# Tuning an antibody against MATA-HMG, one side chain at a time

The target was MATA-HMG from the fungus Rhizophagus, and the sequence used may represent just one domain of the protein. The antibody's site lay mostly on helices, with a few loop residues, and included many arginines and lysines.

Target sequence: MSIVQEVEMLRQEIANGPPLFPPPNDNAEELSKQFKRKNTRSKKLVNCRMLVCYFIRNQTQQTYRKYVINKVAGELWRTTTRNNKLAYKNLCNQINSIINQ

The binder was an antibody Fv, made of the variable domains of a heavy chain (HC) and a light chain (LC).

Starting design: VH: QVQLQQSGPRLVRPSQTLSLTCAISGDSITSDNKLWSWIRQSPSRGLEWLGRTEYYGVFLNDYAVSVKSRITVNPDTSRNQFTLQLNSVTPEDTALYYCARKYLDDDIQAIDYWGQGTLVTVSS VL: QSALTQPASVSGSPGQSITISCTGTSSDIGNGSTVSWYQQHPDKAPKVLLYDVDKRPSGVSSRFSGSKSGNTASLTISGLQAEDQADYHCSSYVLYVGWVFGGGTKLTVL

The predicted pose of the binder on its target:
């Protein structure tokens, strides 16, 4: 499957699936468990792009390449509302507070 | 500071390929959250987005529907530049061509740097 | 043809306020997509004036403000000055299609 075809397939599955905006799950404690690493050396912060990508993977039935998911996540972020962006930012802050404390 | 320096011919004959280069200084073409774009401007059409390249571990391109069959944007990491190729040009492609950087993060989504512009005339 | 509609020209006197409209569709401005505005002086490249509807980059005067309602975004310039005489372009994003621009508005300061 070409990259162009895979991007279009993902766009269609998202359009036919549950909404990603606002965040489909706002339970920071539950989500923090998904972003904790097994190895404590890594202290990478969770950002909004990572959350959108996570929800895309969690809600799609088919498997997509990482850079395809990242591209479509970026496209969606460009068009979502300011309130939805704020909801994602607040959720990221809550998750990061849990992971790093 | 970021600068975009354009180069390429100013006169192209109909049916030939228009080719322009945009050299980047002060940033990397593989940097996160950047769209490296070509935009043209004419009196009859105003500003018109043509296409872009974007890095996600590989380069992924998007093109405007109006030129999609004729356009290629080529990133070059070794030279830190990107080129526009527009095939089969007609006099309707006469315009002032800009390269541009669109910066994207959680808070900022704007074209923040433009090249100097290259007026390309398509004429026999 | 431009996807976003702007008036071809607008004029005002120094000290007055003027507003430039930018009308799109439910596929761009009406869909919650970002809106940006660019100022272009003669023989110069455009320069970003506003992004995300109403946000100003560092160095842009607070005389420039933006708003959006329905399918229409607006740029307002208060306290009009001679150096505001320029072309003004709006831009938005059509999901999965790309960036679109308005036809541009020539502002004349009388």
């Amino acid at each position: 499957m070409s990259i162009v075809q895979e991007v279009e397939m993902l766009r269609q599955e998202i359009a036919n699936g549950p909404p990603l905006f606002p965040p489909p799950n706002d339970n920071a404690e539950e989500l923090s468990k998904q972003f904790k690493r097994k190895n404590t050396r890594s202290k990478k912060l969770v950002n909004c792009r990572m959350l959108v990508c996570y929800f895309i993977r969690n809600q799609t039935q088919q498997t997509y390449r990482k850079y395809v998911i990242n591209k479509v996540a970026g496209e969606l972020w460009r068009t979502t509302t300011r309130n939805n962006k704020l909801a994602y930012k607040n959720l990221c802050n809550q998750i990061n507070s849990i992971i790093n404390q | 500071q970021v600068q975009l320096q354009q180069s390429g011919p100013r006169l192209v004959r109909p049916s030939q390929t228009l080719s322009l280069t945009c050299a980047i200084s002060g940033d990397s073409i593989t940097s996160d959250n950047k769209l490296w774009s070509w935009i043209r401007q004419s009196p009859s059409r105003g500003l018109e987005w043509l296409g872009r390249t974007e890095y996600y571990g590989v380069f992924l391109n998007d093109y405007a529907v109006s030129v999609k069959s004729r356009i290629t944007v080529n990133p070059d990491t070794s030279r830190n530049q990107f080129t526009l190729q527009l095939n089969s040009v007609t006099p309707e492609d006469t315009a002032l061509y800009y390269c541009a950087r669109k910066y994207l993060d959680d808070d900022i989504q704007a074209i923040d740097y433009w090249g100097q512009g290259t007026l390309v005339t398509v004429s026999s | 043809q431009s996807a976003l509609t702007q008036p071809a020209s607008v004029s005002g006197s120094p000290g007055q306020s003027i507003t430039i409209s930018c009308t799109g569709t439910s596929s761009d401005i009406g869909n919650g997509s970002t809106v940006s505005w660019y100022q272009q002086h003669p023989d110069k490249a455009p320069k970003v004036l506003l992004y995300d509807v109403d946000k100003r980059p560092s160095g842009v005067s607070s005389r420039f403000s933006g708003s959006k309602s329905g399918n229409t975004a607006s740029l307002t310039i208060s306290g009009l000055q001679a150096e505001d005489q320029a072309d003004y372009h709006c831009s938005s994003y059509v999901l999965y299609v790309g960036w679109v621009f308005g036809g541009g508005t020539k502002l004349t300061v009388l």

Numbering runs sequentially along each chain, and residues without an HC or LC label belong to the target. All structures, and all verdicts on binding, came from computation rather than measurement. Each round made one change to the reference, the best design up to that point.

## 1. Y to F at LC position 93

LC Y93, in CDR-L3, rested against R78 and T79. Changing it to phenylalanine reduced predicted binding, and the tyrosine stayed.

The variant could not be placed reliably on the target, so its contacts were unknown. Since phenylalanine lacks only the hydroxyl, that group may have supported a polar interaction or the shape of the loop.

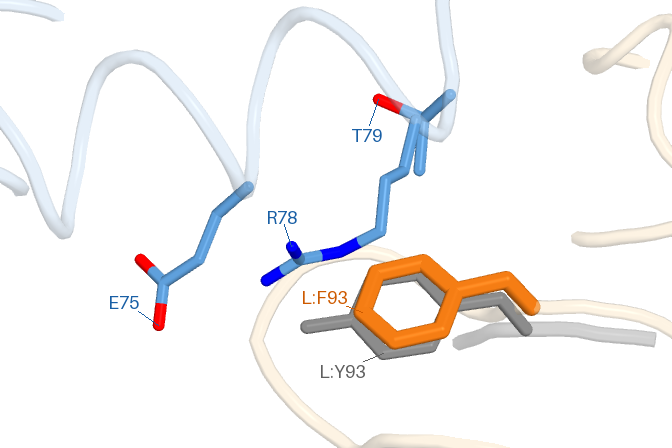
The Y to F change at LC position 93, with the old side chain in gray, the new one in orange and target residues E75, R78 and T79 in blue. Throughout, dashed lines are the polar contacts of just the one model drawn; the text goes by what most predictions agree on, which may be fewer bonds.

## 2. E to L at HC position 54

In CDR-H2, HC E54 formed a salt bridge with R78. With leucine in its place, predicted binding was reduced, and the change was dropped.

No trustworthy model of the complex emerged. A likely cost was the loss of a negative charge beside the arginine, which a hydrocarbon side chain cannot replace.

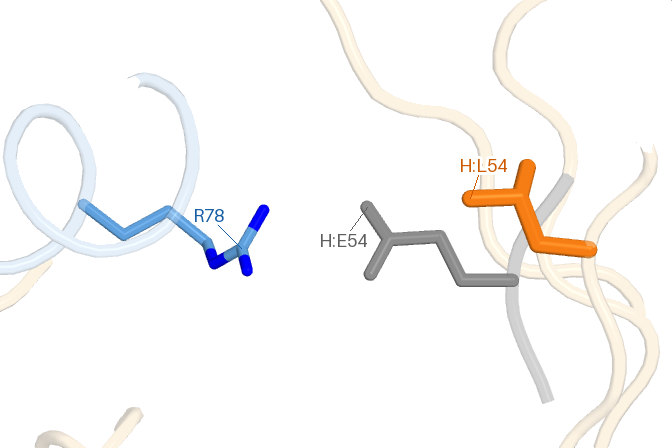
The E to L change at HC position 54, shown with R78.

## 3. V to K at HC position 58

HC V58, which lay against Y67, was changed to lysine. Predicted binding was essentially unchanged, so the reference kept valine.

The lysine still met Y67 and also reached I3. Its long carbon stem probably stood in for valine, while the extra reach brought no evident benefit.

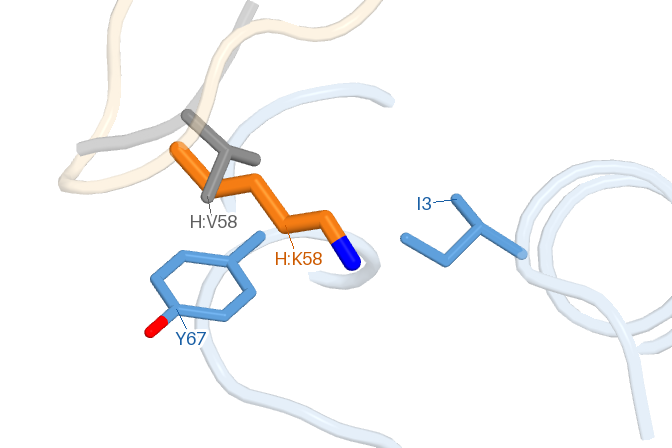
The V to K change at HC position 58, shown with I3 and Y67.

## 4. L to M at HC position 60

HC L60, also in CDR-H2, nestled against I3, Y67 and K71. Methionine left predicted binding about the same and was not adopted.

It maintained contact with Y67 and K71 but let go of I3. A flexible hydrophobic residue of similar size seemed an adequate substitute on this patch.

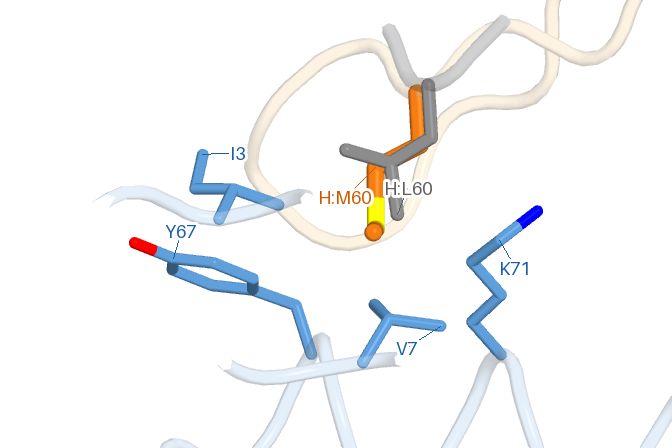
The L to M change at HC position 60, shown with I3, V7, Y67 and K71.

## 5. Y to R at LC position 96

LC Y96, in CDR-L3, leaned on the oppositely charged residues R11 and E75. Predicted binding was reduced when arginine replaced it, and the reference stood.

The modelled arrangement was too uncertain to read. Arginine could in principle pair with E75, but it may have been repelled by R11 or packed less well than the ring.

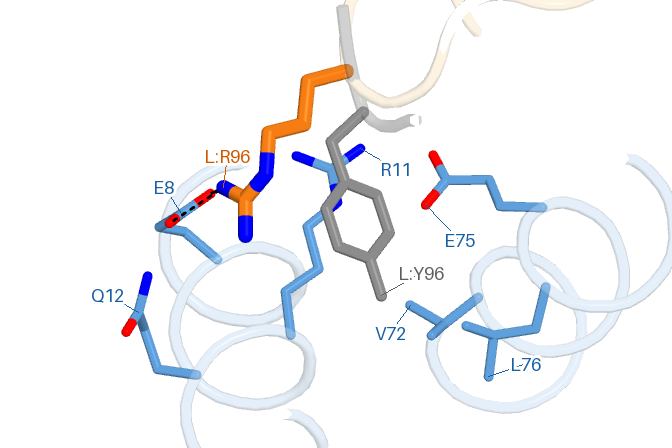
The Y to R change at LC position 96, with target residues including R11 and E75.

## 6. Y to E at LC position 96

Next, the same tyrosine beside R11 and E75 became glutamate. This reduced predicted binding and was discarded.

Again, no dependable contacts could be assigned. With both charges faring poorly, the missing aromatic ring looked a better explanation than the sign of the charge.

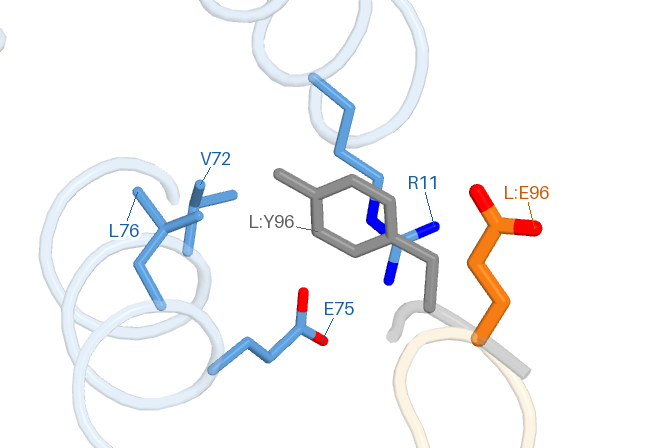
The Y to E change at LC position 96, shown with R11, V72, E75 and L76.

## 7. Y to N at LC position 96

Asparagine, small and neutral, took the place of LC Y96 and its contacts with R11 and E75. The reduction in predicted binding was large, so tyrosine remained.

How this variant sat on the target was unresolved. A short amide plausibly could not span the space that the ring had filled.

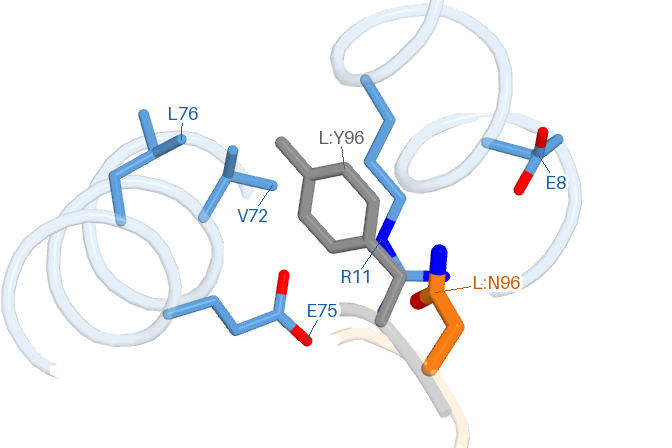
The Y to N change at LC position 96, overlaid on the reference's pose with E8, R11, V72, E75 and L76.

## 8. Y to Q at LC position 96

Glutamine, one carbon longer than asparagine, was substituted for LC Y96 next to R11 and E75. Predicted binding was reduced, though less severely than with asparagine, and the starting design remained the reference.

This complex was also uncertain. Taken together, the four replacements suggested that a broad, flat ring suited the carbon stems of R11 and E75 better than a charged or amide side chain did.

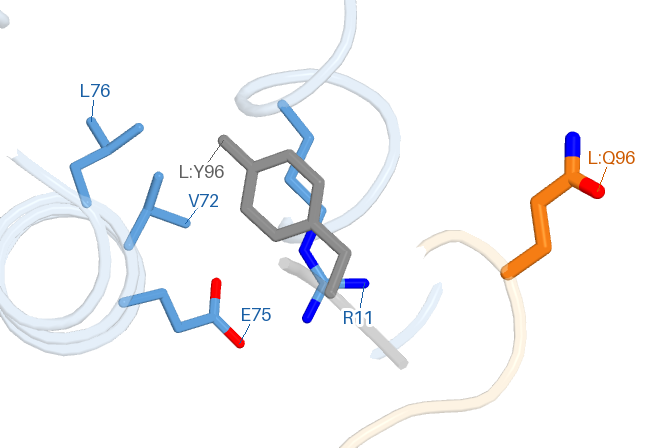
The Y to Q change at LC position 96, overlaid on the reference's pose with R11, V72, E75 and L76.

## 9. K to E at HC position 102

HC K102, in CDR-H3, had no consistent contact with the target. Reversing its charge with glutamate greatly improved predicted binding, and this variant became the reference.

The glutamate had no consistent contact either. Elsewhere, HC R52 no longer sat close to the similarly charged K71, and HC D106 stopped touching C48. These shifts did not clearly explain so large a gain. Longer-range electrostatics may have been responsible, since an acid should suit a positively charged site better than a lysine.

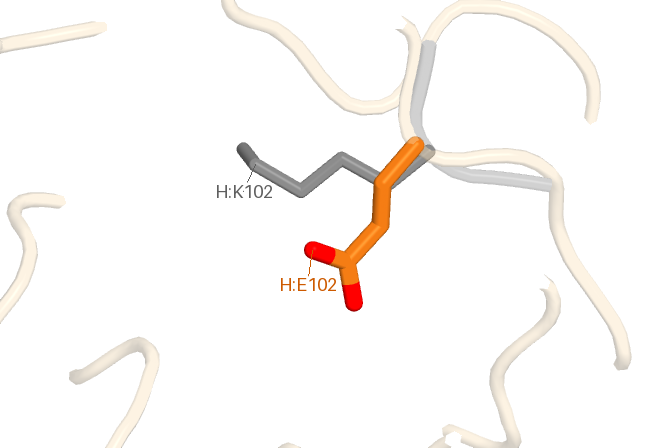
The K to E change at HC position 102, with no target residue near enough to draw.

## 10. D to G at HC position 105

Further along CDR-H3, HC D105 lacked a stable partner on the target. A change to glycine made no real difference to predicted binding and was not carried forward.

The glycine's backbone formed a hydrogen bond with W77. That gain may have been offset by a floppier loop or by the loss of a negative charge.

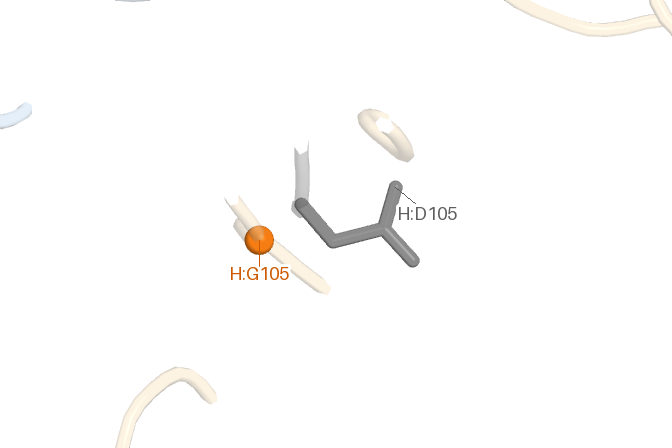
The D to G change at HC position 105, with no target residue near enough to draw.

## 11. G to T at LC position 32

LC G32, in CDR-L1, only grazed T79, T80 and T81. Predicted binding improved with threonine, which joined HC E102 in the new reference.

The threonine itself just brushed T79 and T80, and the clearer differences lay elsewhere. HC E102 gained a salt bridge with R78, and HC D106 settled against C48 and hydrogen-bonded to its backbone, while LC D52 lost its salt bridge with R82. Threonine restricts the backbone more than glycine does, so it may have steadied CDR-L1 and altered how the whole antibody was seated.

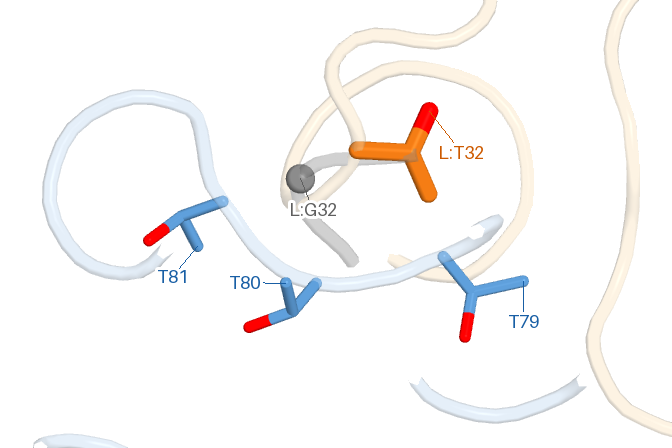
The G to T change at LC position 32, shown with T79, T80 and T81.

## 12. L to E at HC position 60

HC L60, still against I3, Y67 and K71, was changed to glutamate. Predicted binding was sharply reduced, and leucine was retained.

The variant had no reliable placement. Despite the nearby K71, this patch probably called for a nonpolar partner, as the tolerance of methionine had suggested. Burying a charge against isoleucine and tyrosine is usually costly.

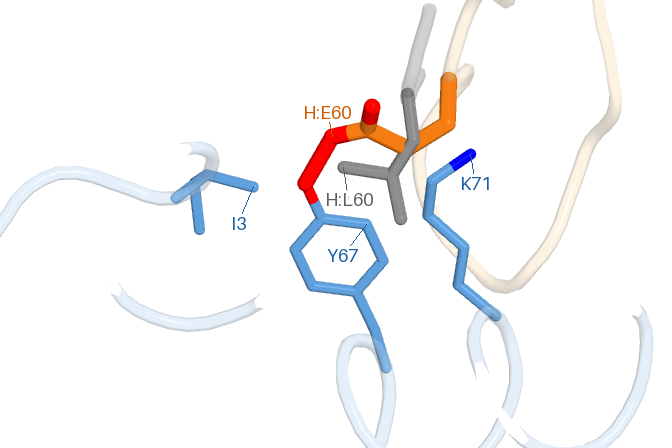
The L to E change at HC position 60, shown with I3, Y67 and K71.

## 13. D to Y at HC position 105

In the current reference, HC D105 made glancing contact with R49 and W77. Putting tyrosine there greatly reduced predicted binding, so the aspartate stayed.

The ring found no lasting partner. HC E102 lost its salt bridge with R78, and HC D106 lost both its packing and its hydrogen bond with C48. The backbone of HC D107 gained a hydrogen bond to K85, and LC D52 regained its salt bridge with R82, but these apparently did not compensate. Because glycine had been tolerated in an earlier reference, bulk that disturbed CDR-H3 seemed a likelier cause than the lost charge.

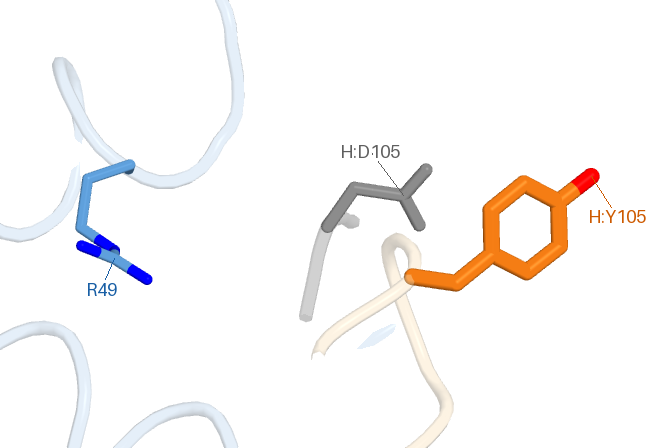
The D to Y change at HC position 105, shown with R49.

## 14. Q to D at HC position 109

HC Q109, in CDR-H3, lay against R78 and hydrogen-bonded to both its side chain and its backbone. Aspartate improved predicted binding and was carried into the reference.

The new residue stayed against R78 but traded those hydrogen bonds for a salt bridge, while LC T34 picked up a hydrogen bond to the R78 backbone. The likely advantage was that the arginine gained a charged partner without leaving its backbone unpaired.

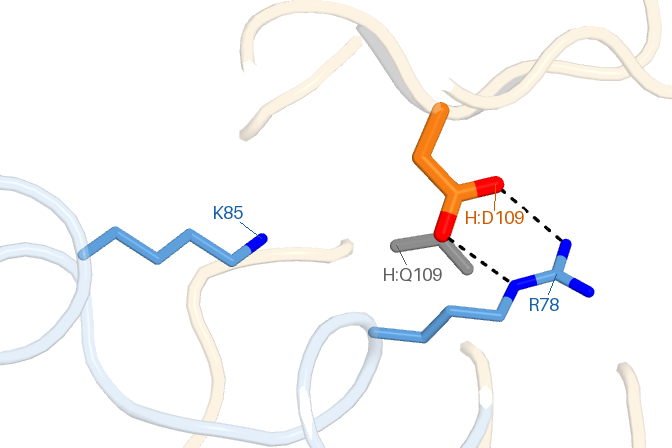
The Q to D change at HC position 109, shown with R78 and K85.

## 15. L to F at HC position 60

Phenylalanine replaced HC L60 on the patch formed by I3, Y67 and K71. Predicted binding held steady, and the reference kept leucine.

The ring preserved those contacts and extended to V7 and V68. Nearby, HC E54 formed a salt bridge with K71, and HC Y56 left Y67 to touch and hydrogen-bond with R49. The patch seemed to accept several hydrophobic shapes without rewarding extra size.

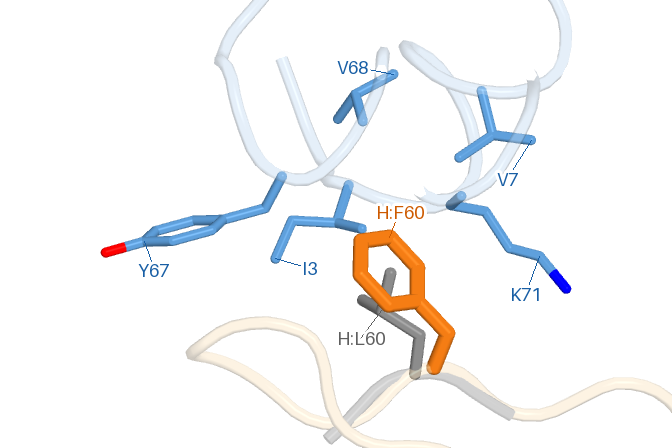
The L to F change at HC position 60, shown with I3, V7, Y67, V68 and K71.

## 16. D to E at HC position 107

HC D107, in CDR-H3, formed a salt bridge with K89. Lengthening it to glutamate left predicted binding effectively unchanged, and the change was not kept.

Glutamate retained the bridge and also lay along K89, while the backbone of HC D106 lost its hydrogen bond to that lysine. HC E54 gained a salt bridge with K71, and HC Y56 a hydrogen bond with R49. The gains and the loss may have balanced, with either acid able to serve K89.

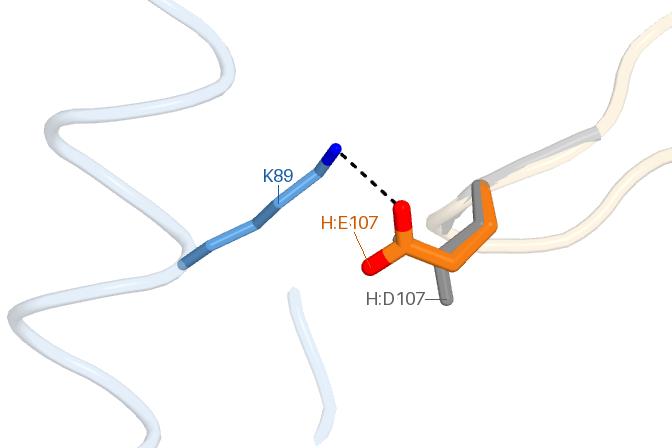
The D to E change at HC position 107, shown with K89.

## The final design and what this target favored

The best design was the reference from round 14. It combined K to E at HC position 102, G to T at LC position 32 and Q to D at HC position 109, and its predicted binding was greatly improved over the start, with a confidently modelled interface.

Final design: VH: QVQLQQSGPRLVRPSQTLSLTCAISGDSITSDNKLWSWIRQSPSRGLEWLGRTEYYGVFLNDYAVSVKSRITVNPDTSRNQFTLQLNSVTPEDTALYYCAREYLDDDIDAIDYWGQGTLVTVSS VL: QSALTQPASVSGSPGQSITISCTGTSSDIGNTSTVSWYQQHPDKAPKVLLYDVDKRPSGVSSRFSGSKSGNTASLTISGLQAEDQADYHCSSYVLYVGWVFGGGTKLTVL

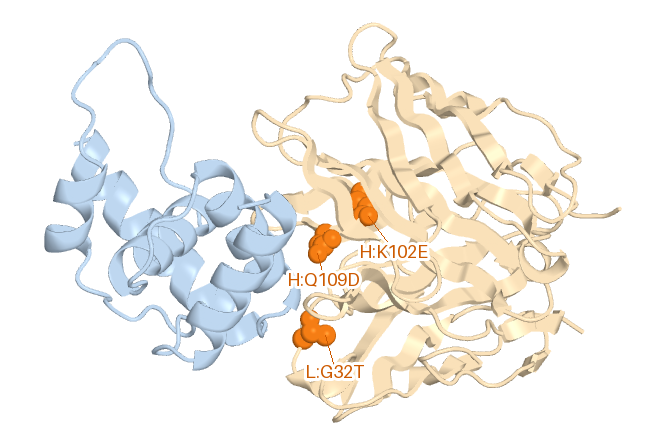
The whole final complex, with the target in pale blue, the binder in pale orange and the side chains that differ from the start as orange spheres.

Above all, the predictions favored acids facing the target's basic residues. R78 was the hub, forming salt bridges with HC E102 and HC D109 while HC L104 and LC Y93 packed around it. Further out, HC D107 paired with K89, LC D52 and LC D54 with R82, and HC D62 with R11 and K71. Glutamate was also preferred to leucine at HC position 54, although its bridge to R78 was absent from the final model.

Other positions were better served by uncharged side chains. HC Y56, HC V58 and HC L60 covered the area around Y67, and HC position 60 accepted leucine, methionine or phenylalanine. Tyrosine was favored over everything tried at LC positions 93 and 96, and threonine over glycine at LC position 32.

The predictions argued against lysine at HC position 102, a bulky ring at HC position 105, an acid at HC position 60 and the loss of either of those CDR-L3 tyrosines. Even on this positively charged site, added negative charge was favored only where it left the hydrophobic and aromatic contacts intact.